Designing a minibinder against a Bacteriovoracales HPt domain

The target is an HPt (histidine phosphotransfer) domain-containing protein from Bacteriovoracales. Its site is a mostly helical surface, with acidic side chains alongside hydrophobic and small polar ones. The binder is an 83-residue helical miniprotein. All structures and binding changes described here are computed predictions, not experimental observations.

Target sequence: MGKIIDHAQLNEAVDNDQDVIDVIAQTYLDTYEELYSALKNAYDEKAPDELSRAAHTLKGAISMFFNEALANELQKLEIEAKEGKIRIEASDIEQIKDTLDMLATELKELISDN

Starting binder sequence: MSPEEREEMREALEEVLNKLIGRSEELIREYEETGDPEILKMLRAKYAALDVAGTLYKMYPPDPEILRRVEEIMEAVMEVLNQ

Predicted starting complex, target first:
């Protein structure tokens, strides 16, 4: 299983409190597809303001997992879309979904391992 | 998700946010007293946790007062980090 999550930083963020991890992880699992759908729909409609807001929200939703590549990609997308520019390609939008799914898998294992 | 299950998750997130806010306030005070650079690493981690929990909390109709407190503590943490 690839490691999407920086576990040392995650545990520091929540003081090794497994109850906090469980709540945040379960909430991510319950909501991330909704957050992705907002991104995908804004991209499909070529709606830069909506795309920027969706990218910002997703970036916020994954910050504690400390995945720099995903965070940087979402930030670039947010900034460019705020300028009215949609430079990301459809294949990159789908890759974001793949990464979010991998994060979901890792979080499910994190809950069940404790 | 039933309305009852959504309310339970919302309350759990509020409890998490209150814990993170309180811990962040303690760390800020400790940094002001000690200047220990290790506390800055802890505050960066707390900022990330507040960001995630606060963002996800908005998906469950949030209490505006709690969101304001989250925003205020995140600003205070960033101010310390930027010195």
């Amino acid at each position: 299983m690839g490691k999407i999550i920086d576990h040392a930083q995650l545990n520091e963020a929540v003081d090794n409190d497994q109850d906090v991890i469980d709540v945040i992880a379960q909430t991510y699992l319950d909501t991330y597809e909704e957050l992705y759908s907002a991104l995908k729909n804004a991209y499909d409609e070529k709606a830069p303001d909506e795309l920027s807001r969706a990218a910002h929200t997703l970036k916020g939703a994954i910050s504690m997992f400390f995945n720099e590549a995903l965070a940087n990609e979402l930030q670039k997308l947010e900034i460019e879309a705020k300028e009215g520019k949609i430079r990301i390609e459809a294949s990159d939008i789908e890759q974001i979904k793949d990464t979010l799914d991998m994060l979901a898998t890792e979080l499910k294992e994190l809950i069940s391992d404790n | 998700m039933s309305p009852e299950e959504r309310e339970e998750m919302r309350e759990a997130l509020e409890e998490v946010l209150n814990k993170l806010i309180g811990r962040s306030e303690e760390l800020i005070r400790e940094y002001e007293e000690t200047g220990d650079p290790e506390i800055l690493k802890m505050l960066r981690a707390k900022y990330a946790a507040l960001d995630v929990a606060g963002t996800l909390y908005k998906m469950y109709p949030p209490d505006p007062e709690i969101l304001r407190r989250v925003e205020e503590i995140m600003e205070a943490v960033m101010e310390v980090l930027n010195q």

Each variant is built on the best design so far and compared with it. Mutations are always in the binder, and the residues they contact belong to the target.

The first variant is Lys19→Tyr/Lys46→His/Ala49→Val. Lys19 forms a salt bridge with target Asp17, Lys46 pairs with Asp15 and hydrogen-bonds to the Glu12 and Ala13 backbone, and Ala49 rests against Ala13 and Met64. The variant is predicted to impair binding severely and is dropped. Tyr19 and His46 only graze the target, while Val49 adds Val14. Lost charge pairing and crowding at position 49 are both plausible causes.

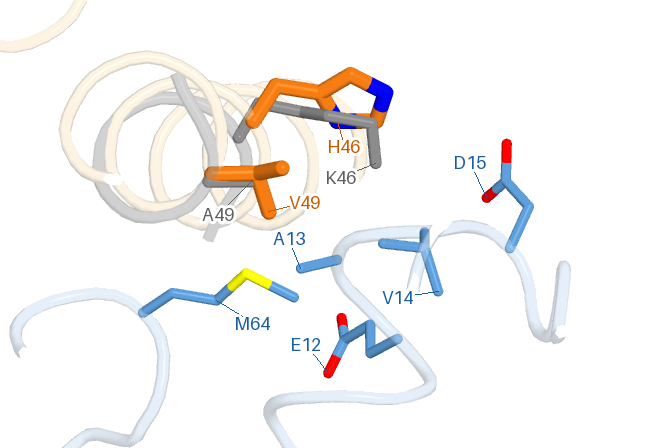
Lys46→His and Ala49→Val near target Glu12, Ala13, Val14, Asp15 and Met64, with old side chains in gray, new ones in orange and target residues in blue. Throughout, dashed lines are the polar contacts of just the one model drawn; some don't hold up in repeat predictions, and the text doesn't count them.

Ala49→Thr alone replaces the methyl group lying against target Ala13 and Met64. It underperforms in silico. Thr49 keeps only Met64, and the binder's hydrogen bonds from Lys46 to Glu12 and from Asp51 to Ser63 disappear. A branched side chain probably needs more room than this spot offers.

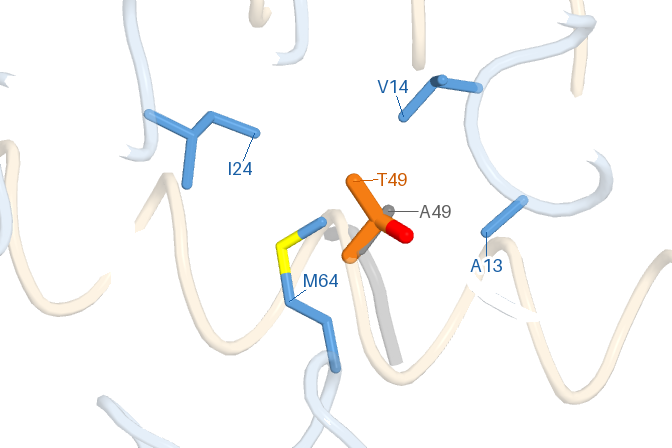
Ala49→Thr with target Ala13, Val14, Ile24 and Met64.

In Met1→Gln/Met42→Arg/Asp51→Trp, the original residues respectively touch target Asp30, brush Glu12 and hydrogen-bond to Ser63. The combination is predicted to improve binding and becomes the best design so far. Gln1 hydrogen-bonds to Asp30, Arg42 forms a salt bridge with Glu12, and Trp51 lies across Lys59, Gly60 and Ser63. The backbone of binder Ala48 also bonds to Ser63. Glycine leaves room for a flat ring, which may suit tryptophan, but the mutations' contributions cannot be separated here.

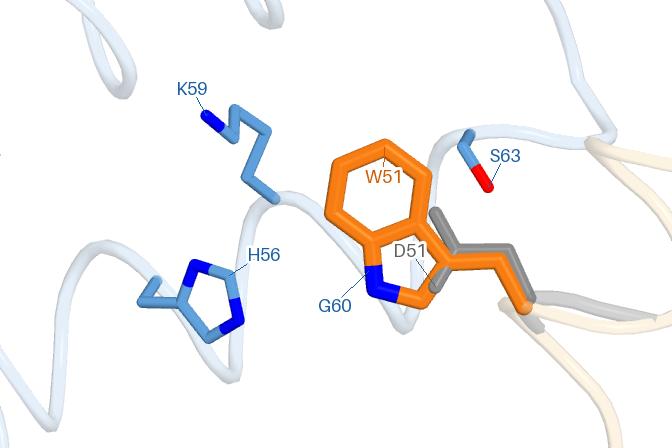
Asp51→Trp with target His56, Lys59, Gly60 and Ser63.

Leu13→Tyr/Val16→Leu alters the binder's first helix, where Leu13 meets target Val23 and Thr27, and Val16 meets Val20, Val23 and Ile24. Predicted binding falls sharply. The variant cannot be placed reliably on the target, so its contacts are unknown. Enlarging both side chains may overfill the space between the helices.

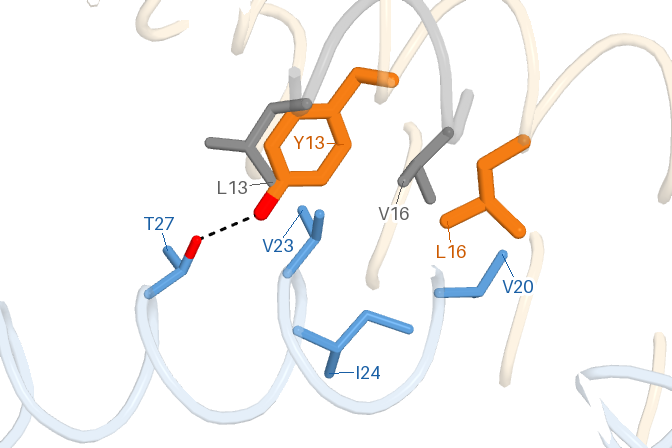
Leu13→Tyr and Val16→Leu with target Val20, Val23, Ile24 and Thr27.

Val16→Ile/Leu56→Lys/Tyr60→Arg changes the same valine, a leucine against target Thr27 and Tyr28, and a tyrosine against Thr27. This variant underperforms badly in silico, and its position on the target is again uncertain. Placing positive charges against an uncharged patch could be costly, although Ile16 may contribute.

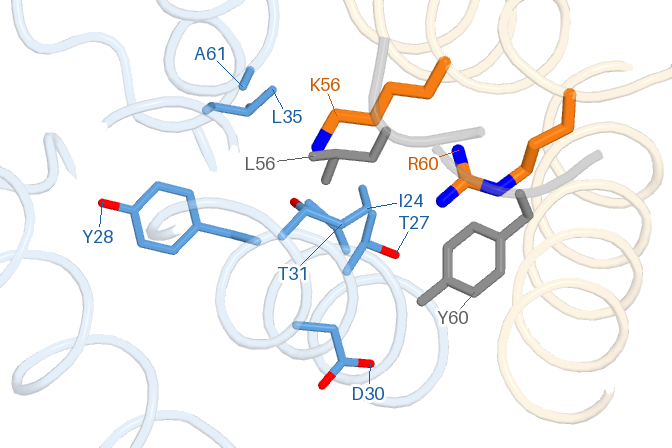
Leu56→Lys and Tyr60→Arg with target Ile24, Thr27, Tyr28, Asp30 and Thr31.

Next is Leu13→Met/Ala48→Ile/Met59→Val. Leu13 contacts target Val23 and Thr27, Ala48 touches Phe66 and bonds to Ser63 through its backbone, and Met59 reaches Thr31, Glu34 and Leu35. The mutations are predicted to impair binding. Met13 keeps the leucine's partners, but Ile48 loses the Ser63 bond, and Val59 reaches only Thr27 and Thr31. Binder Arg42 also loses its salt bridge. Shorter reach at 59 or extra bulk at 48 may be responsible.

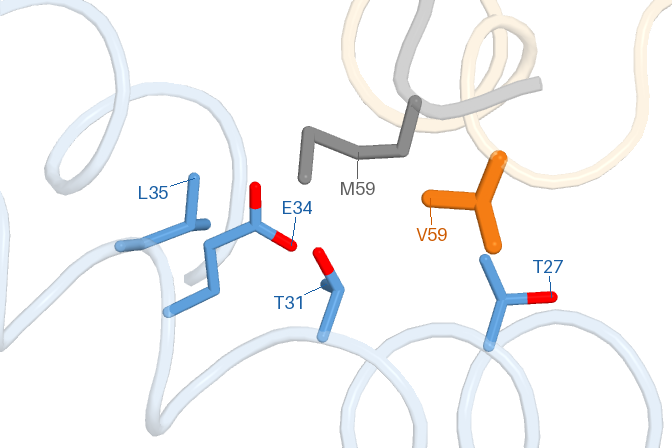
Met59→Val with target Thr27, Thr31, Glu34 and Leu35.

Arg42→Gln removes the charge that pairs with target Glu12. Predicted binding is essentially unchanged, and the best design so far keeps arginine. Gln42 hardly meets Glu12, so the salt bridge seems to add little, perhaps because water competes for it. The earlier gain therefore more likely comes from Trp51 or Gln1.

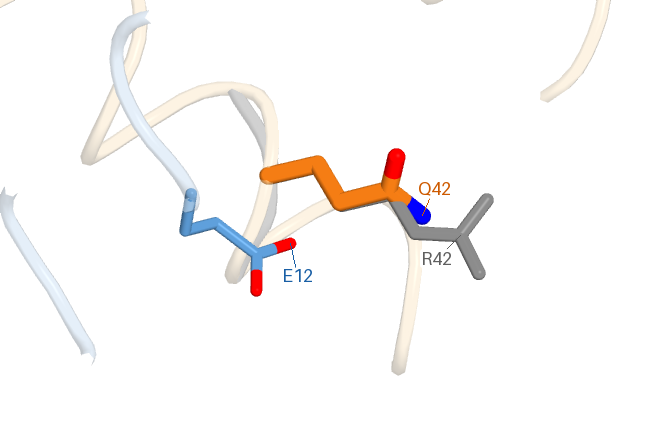
Arg42→Gln with target Glu12.

Ala49→Thr/Val52→Tyr/Met59→Ala changes residues that respectively contact target Ala13 and Met64; Ala61, Ser63 and Met64; and Thr31, Glu34 and Leu35. It is predicted to impair binding greatly. No dependable arrangement of the complex emerges. Thr49 is already unfavorable alone, tyrosine may be too large for position 52, and alanine probably cannot span the distance that methionine does.

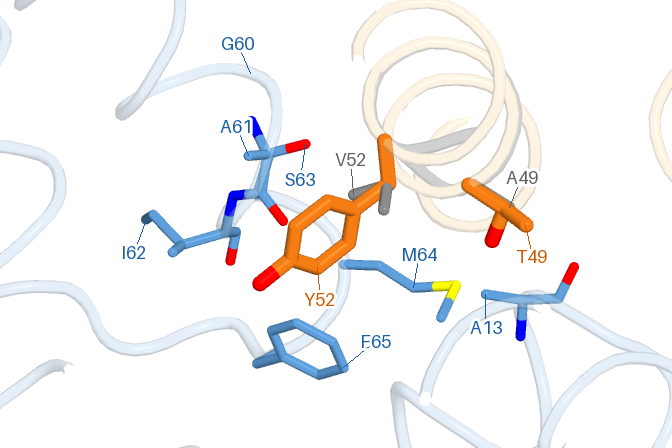
Val52→Tyr and Ala49→Thr, laid onto the earlier design's pose, with target Ala13, Gly60, Ala61, Ser63 and Met64.

In Ala48→Gln/Tyr60→Trp, the alanine starts beside target Ser63 and Phe66, and the tyrosine on Thr27. The pair underperforms in silico. Gln48 hydrogen-bonds to Ser63 and touches Met64 and Phe66, Trp60 covers Thr27 and Thr31, and binder Ala49 loses Met64. The added contacts do not explain the decline, though greater bulk might shift the helix.

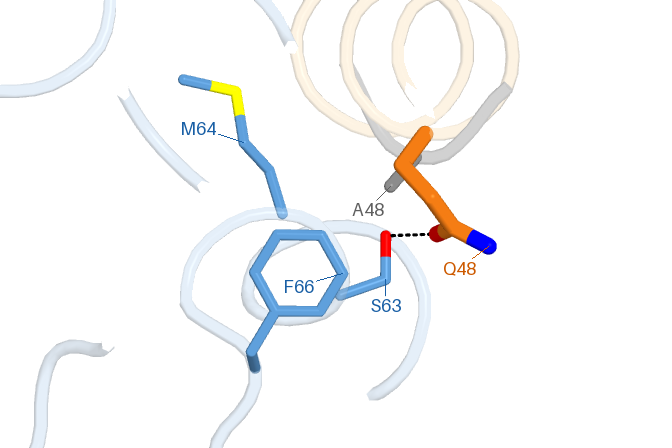
Ala48→Gln with target Ser63, Met64 and Phe66.

Ala48→Leu/Leu56→Tyr replaces the same alanine and the leucine beside target Thr27 and Tyr28. Binding is predicted to weaken. Leu48 touches Ser63 and Phe66 without the backbone hydrogen bond. Tyr56 adds Ile24 and Ala61 and bonds to the Ala61 backbone, while binder Leu13, Val16 and Arg42 lose contacts. Enlarging Ala48 again accompanies a decline, but the tyrosine could also be responsible.

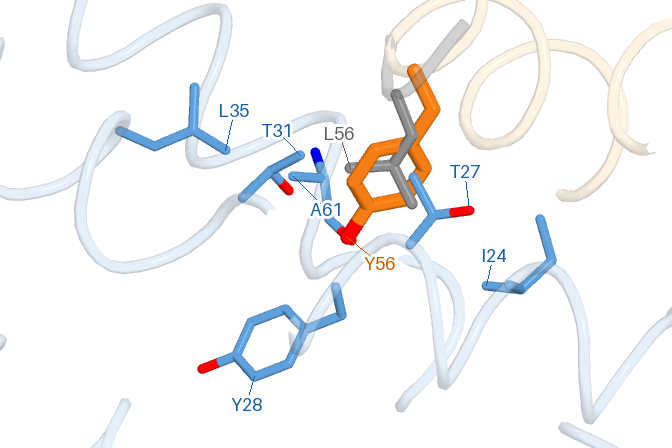
Leu56→Tyr with target Ile24, Thr27, Tyr28 and Ala61.

Pro3→Glu/Ala45→Ser involves a proline with no lasting contact and an alanine against target Glu12 and Ala13. It makes no appreciable difference in silico and is not kept. Glu3 remains off the interface, and Ser45, presumably small enough to fit, keeps the alanine's partners.

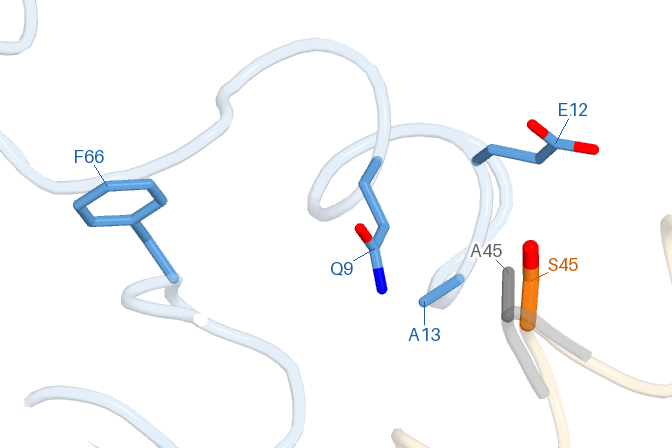
Ala45→Ser with target Gln9, Glu12, Ala13 and Phe66.

Glu33→Arg/Leu56→Phe changes a glutamate off the interface and the leucine against target Thr27 and Tyr28. The variant outperforms the best design so far in silico and replaces it. Phe56 extends to Ile24 and Ala61, and binder Val52 gains Ile24, although Leu13, Val16 and Thr55 each give up a partner. The ring probably fills this hydrophobic patch better. Arg33 makes no persistent contact, but its charge could still help near an acidic target.

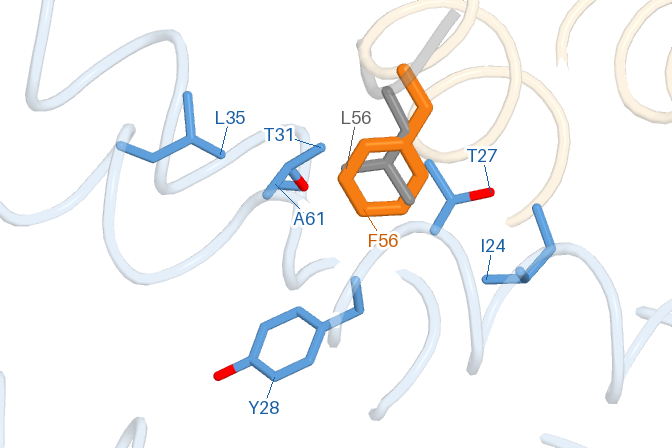
Leu56→Phe with target Ile24, Thr27, Tyr28 and Ala61.

With Arg42→Tyr/Ala45→Lys/Phe56→Tyr, the outgoing arginine pairs with target Glu12 and Asp15, the alanine touches Glu12 and Ala13, and the phenylalanine covers Ile24, Thr27, Tyr28 and Ala61. The set is predicted to impair binding. Tyr42 leaves the interface, Lys45 pairs with Glu12 and reaches Gln9 and Phe66, and binder Ala48 loses its bond to Ser63. Tyr56 keeps the ring's contacts and bonds to the Ala61 backbone. That bond may not repay the cost of burying a hydroxyl, though tyrosine is not tested alone.

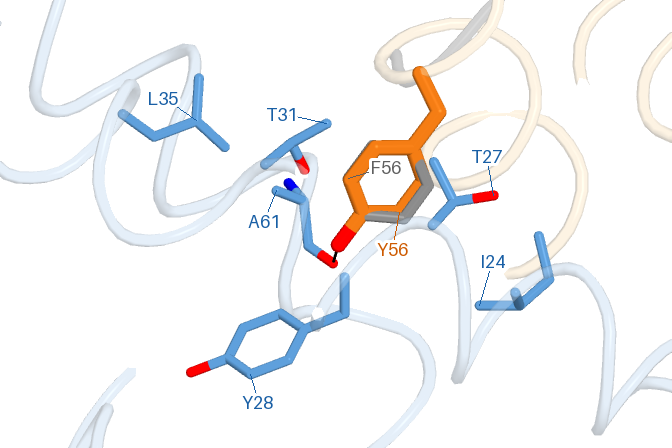
Phe56→Tyr with target Ile24, Thr27, Tyr28 and Ala61.

Val52→Thr swaps a methyl for a hydroxyl in a side chain surrounded by target Ile24, Ala61, Ser63 and Met64. It is predicted to improve binding greatly and is carried forward. Thr52 hydrogen-bonds to the backbone of Gly60, Ser63 and Met64 while staying against Ala61 and Met64. Binder Ala48 trades its bond to Ser63 for a simple contact. Threonine has nearly valine's shape, so it probably satisfies backbone polar groups that valine merely covers, without adding bulk.

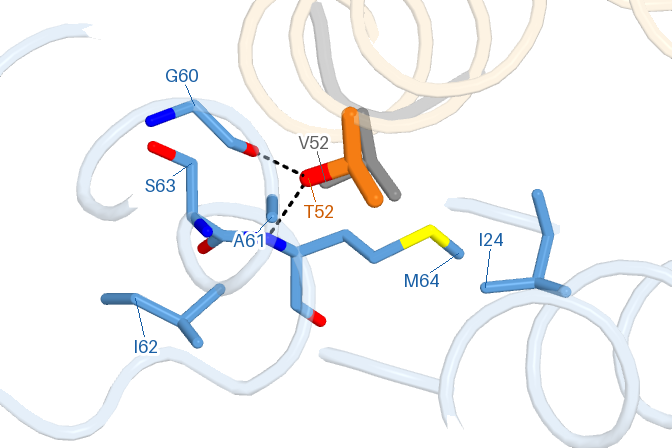
Val52→Thr with target Gly60, Ala61, Ser63 and Met64.

Arg42→Met/Trp51→Phe replaces the partner of target Glu12 and the ring over Lys59, Gly60 and Ser63. The variant performs about equally in silico and is set aside. Met42 only skims Glu12, and Phe51 covers His56, Lys59 and Gly60. Binder Arg23 loses its bonds to Val14 and Asp17. Either aromatic ring seems able to cover this surface.

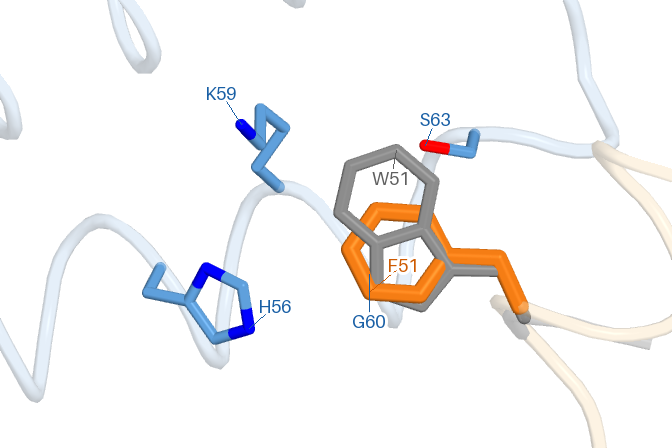
Trp51→Phe with target His56, Lys59, Gly60 and Ser63.

Lys46→His, now alone, replaces the lysine that pairs with target Asp15 and bonds to the Glu12 and Ala13 backbone. Predicted binding holds steady, and lysine stays. His46 touches Ala13 and hydrogen-bonds to Asp15, apparently an adequate substitute. This points to Tyr19 or Val49 as the trouble in the first variant, although the surrounding design has since changed.

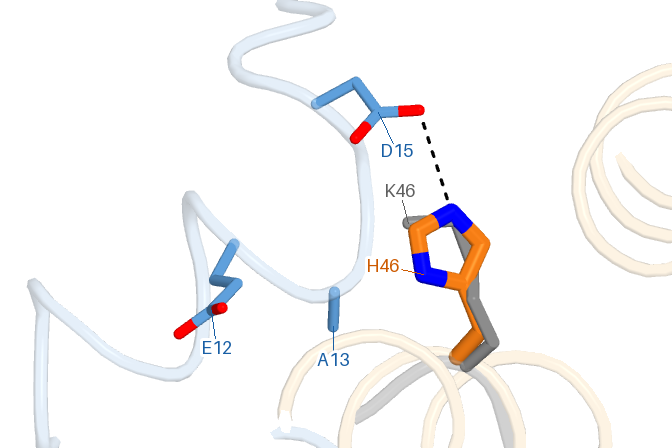
Lys46→His with target Glu12, Ala13 and Asp15.

In Arg42→Met/Glu79→Arg, the arginine pairs with target Glu12, and the glutamate sits off the interface in the third helix. No real change in binding is predicted, and neither mutation is kept. Met42 scarcely reaches Glu12, Arg79 finds no lasting partner, and binder Arg23 again releases Val14 and Asp17. These polar contacts appear dispensable.

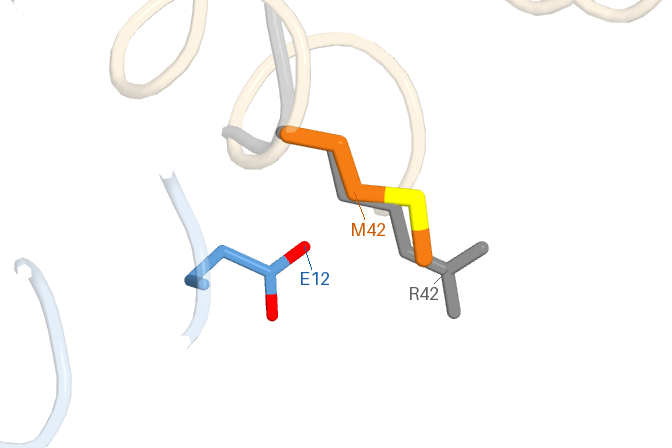
Arg42→Met with target Glu12.

Val16→Thr puts a hydroxyl on the side chain facing target Val20 and Val23. The result is level in silico, so valine remains. Thr16 keeps only Val20, and binder Arg23 loses its bond to the Val14 backbone. Unlike at position 52, the hydroxyl makes no hydrogen bond to the target, which probably explains why the same swap gains nothing.

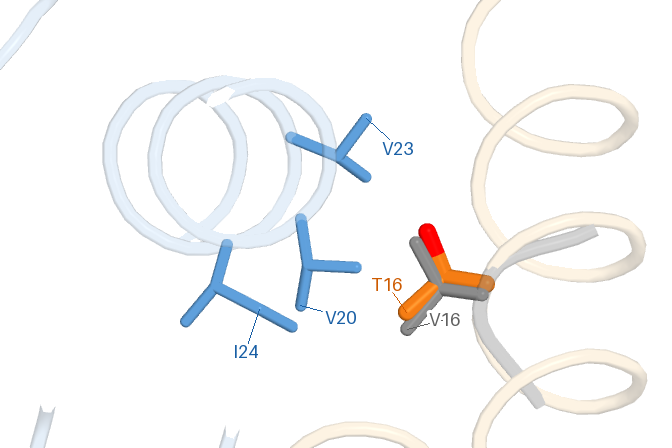
Val16→Thr with target Val20, Val23 and Ile24.

The best design overall carries Met1→Gln/Glu33→Arg/Met42→Arg/Asp51→Trp/Val52→Thr/Leu56→Phe. It far outperforms the starting design in silico, and its interface is predicted with confidence.

Final binder sequence: QSPEEREEMREALEEVLNKLIGRSEELIREYERTGDPEILKRLRAKYAALWTAGTFYKMYPPDPEILRRVEEIMEAVMEVLNQ

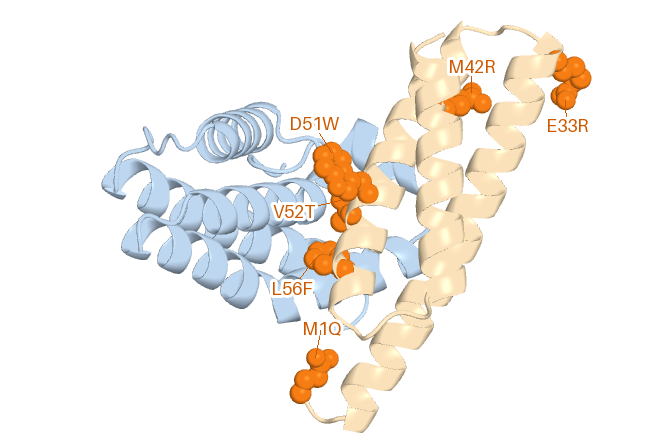
The final complex, with the target in pale blue, the binder in pale orange and side chains that differ from the start as orange spheres.

The predictions favor an interface carried by the binder's second helix. The clearest preference is threonine at 52, a compact side chain that hydrogen-bonds to the target backbone at Gly60, Ser63 and Met64. With less certainty, since they arrive alongside other mutations, the predictions favor phenylalanine at 56 against target Ile24, Thr27, Tyr28 and Ala61, and an aromatic ring at 51 over Lys59 and Gly60. Small residues appear to suit binder positions 45, 48 and 49, and a long methionine at 59 reaches target Thr31 and Leu35.

On the first helix, the favored designs keep Leu13 and a valine-sized residue at 16 against target Val20 and Val23, with Lys19 and Arg23 facing Asp15 and Asp17. Positive charge at binder positions 42 and 46 looks optional. The predictions argue against threonine at 49 and, from combined mutations only, against enlarging 48 or 52, enlarging 13 and 16 together, shortening 59, or placing lysine or tyrosine at 56.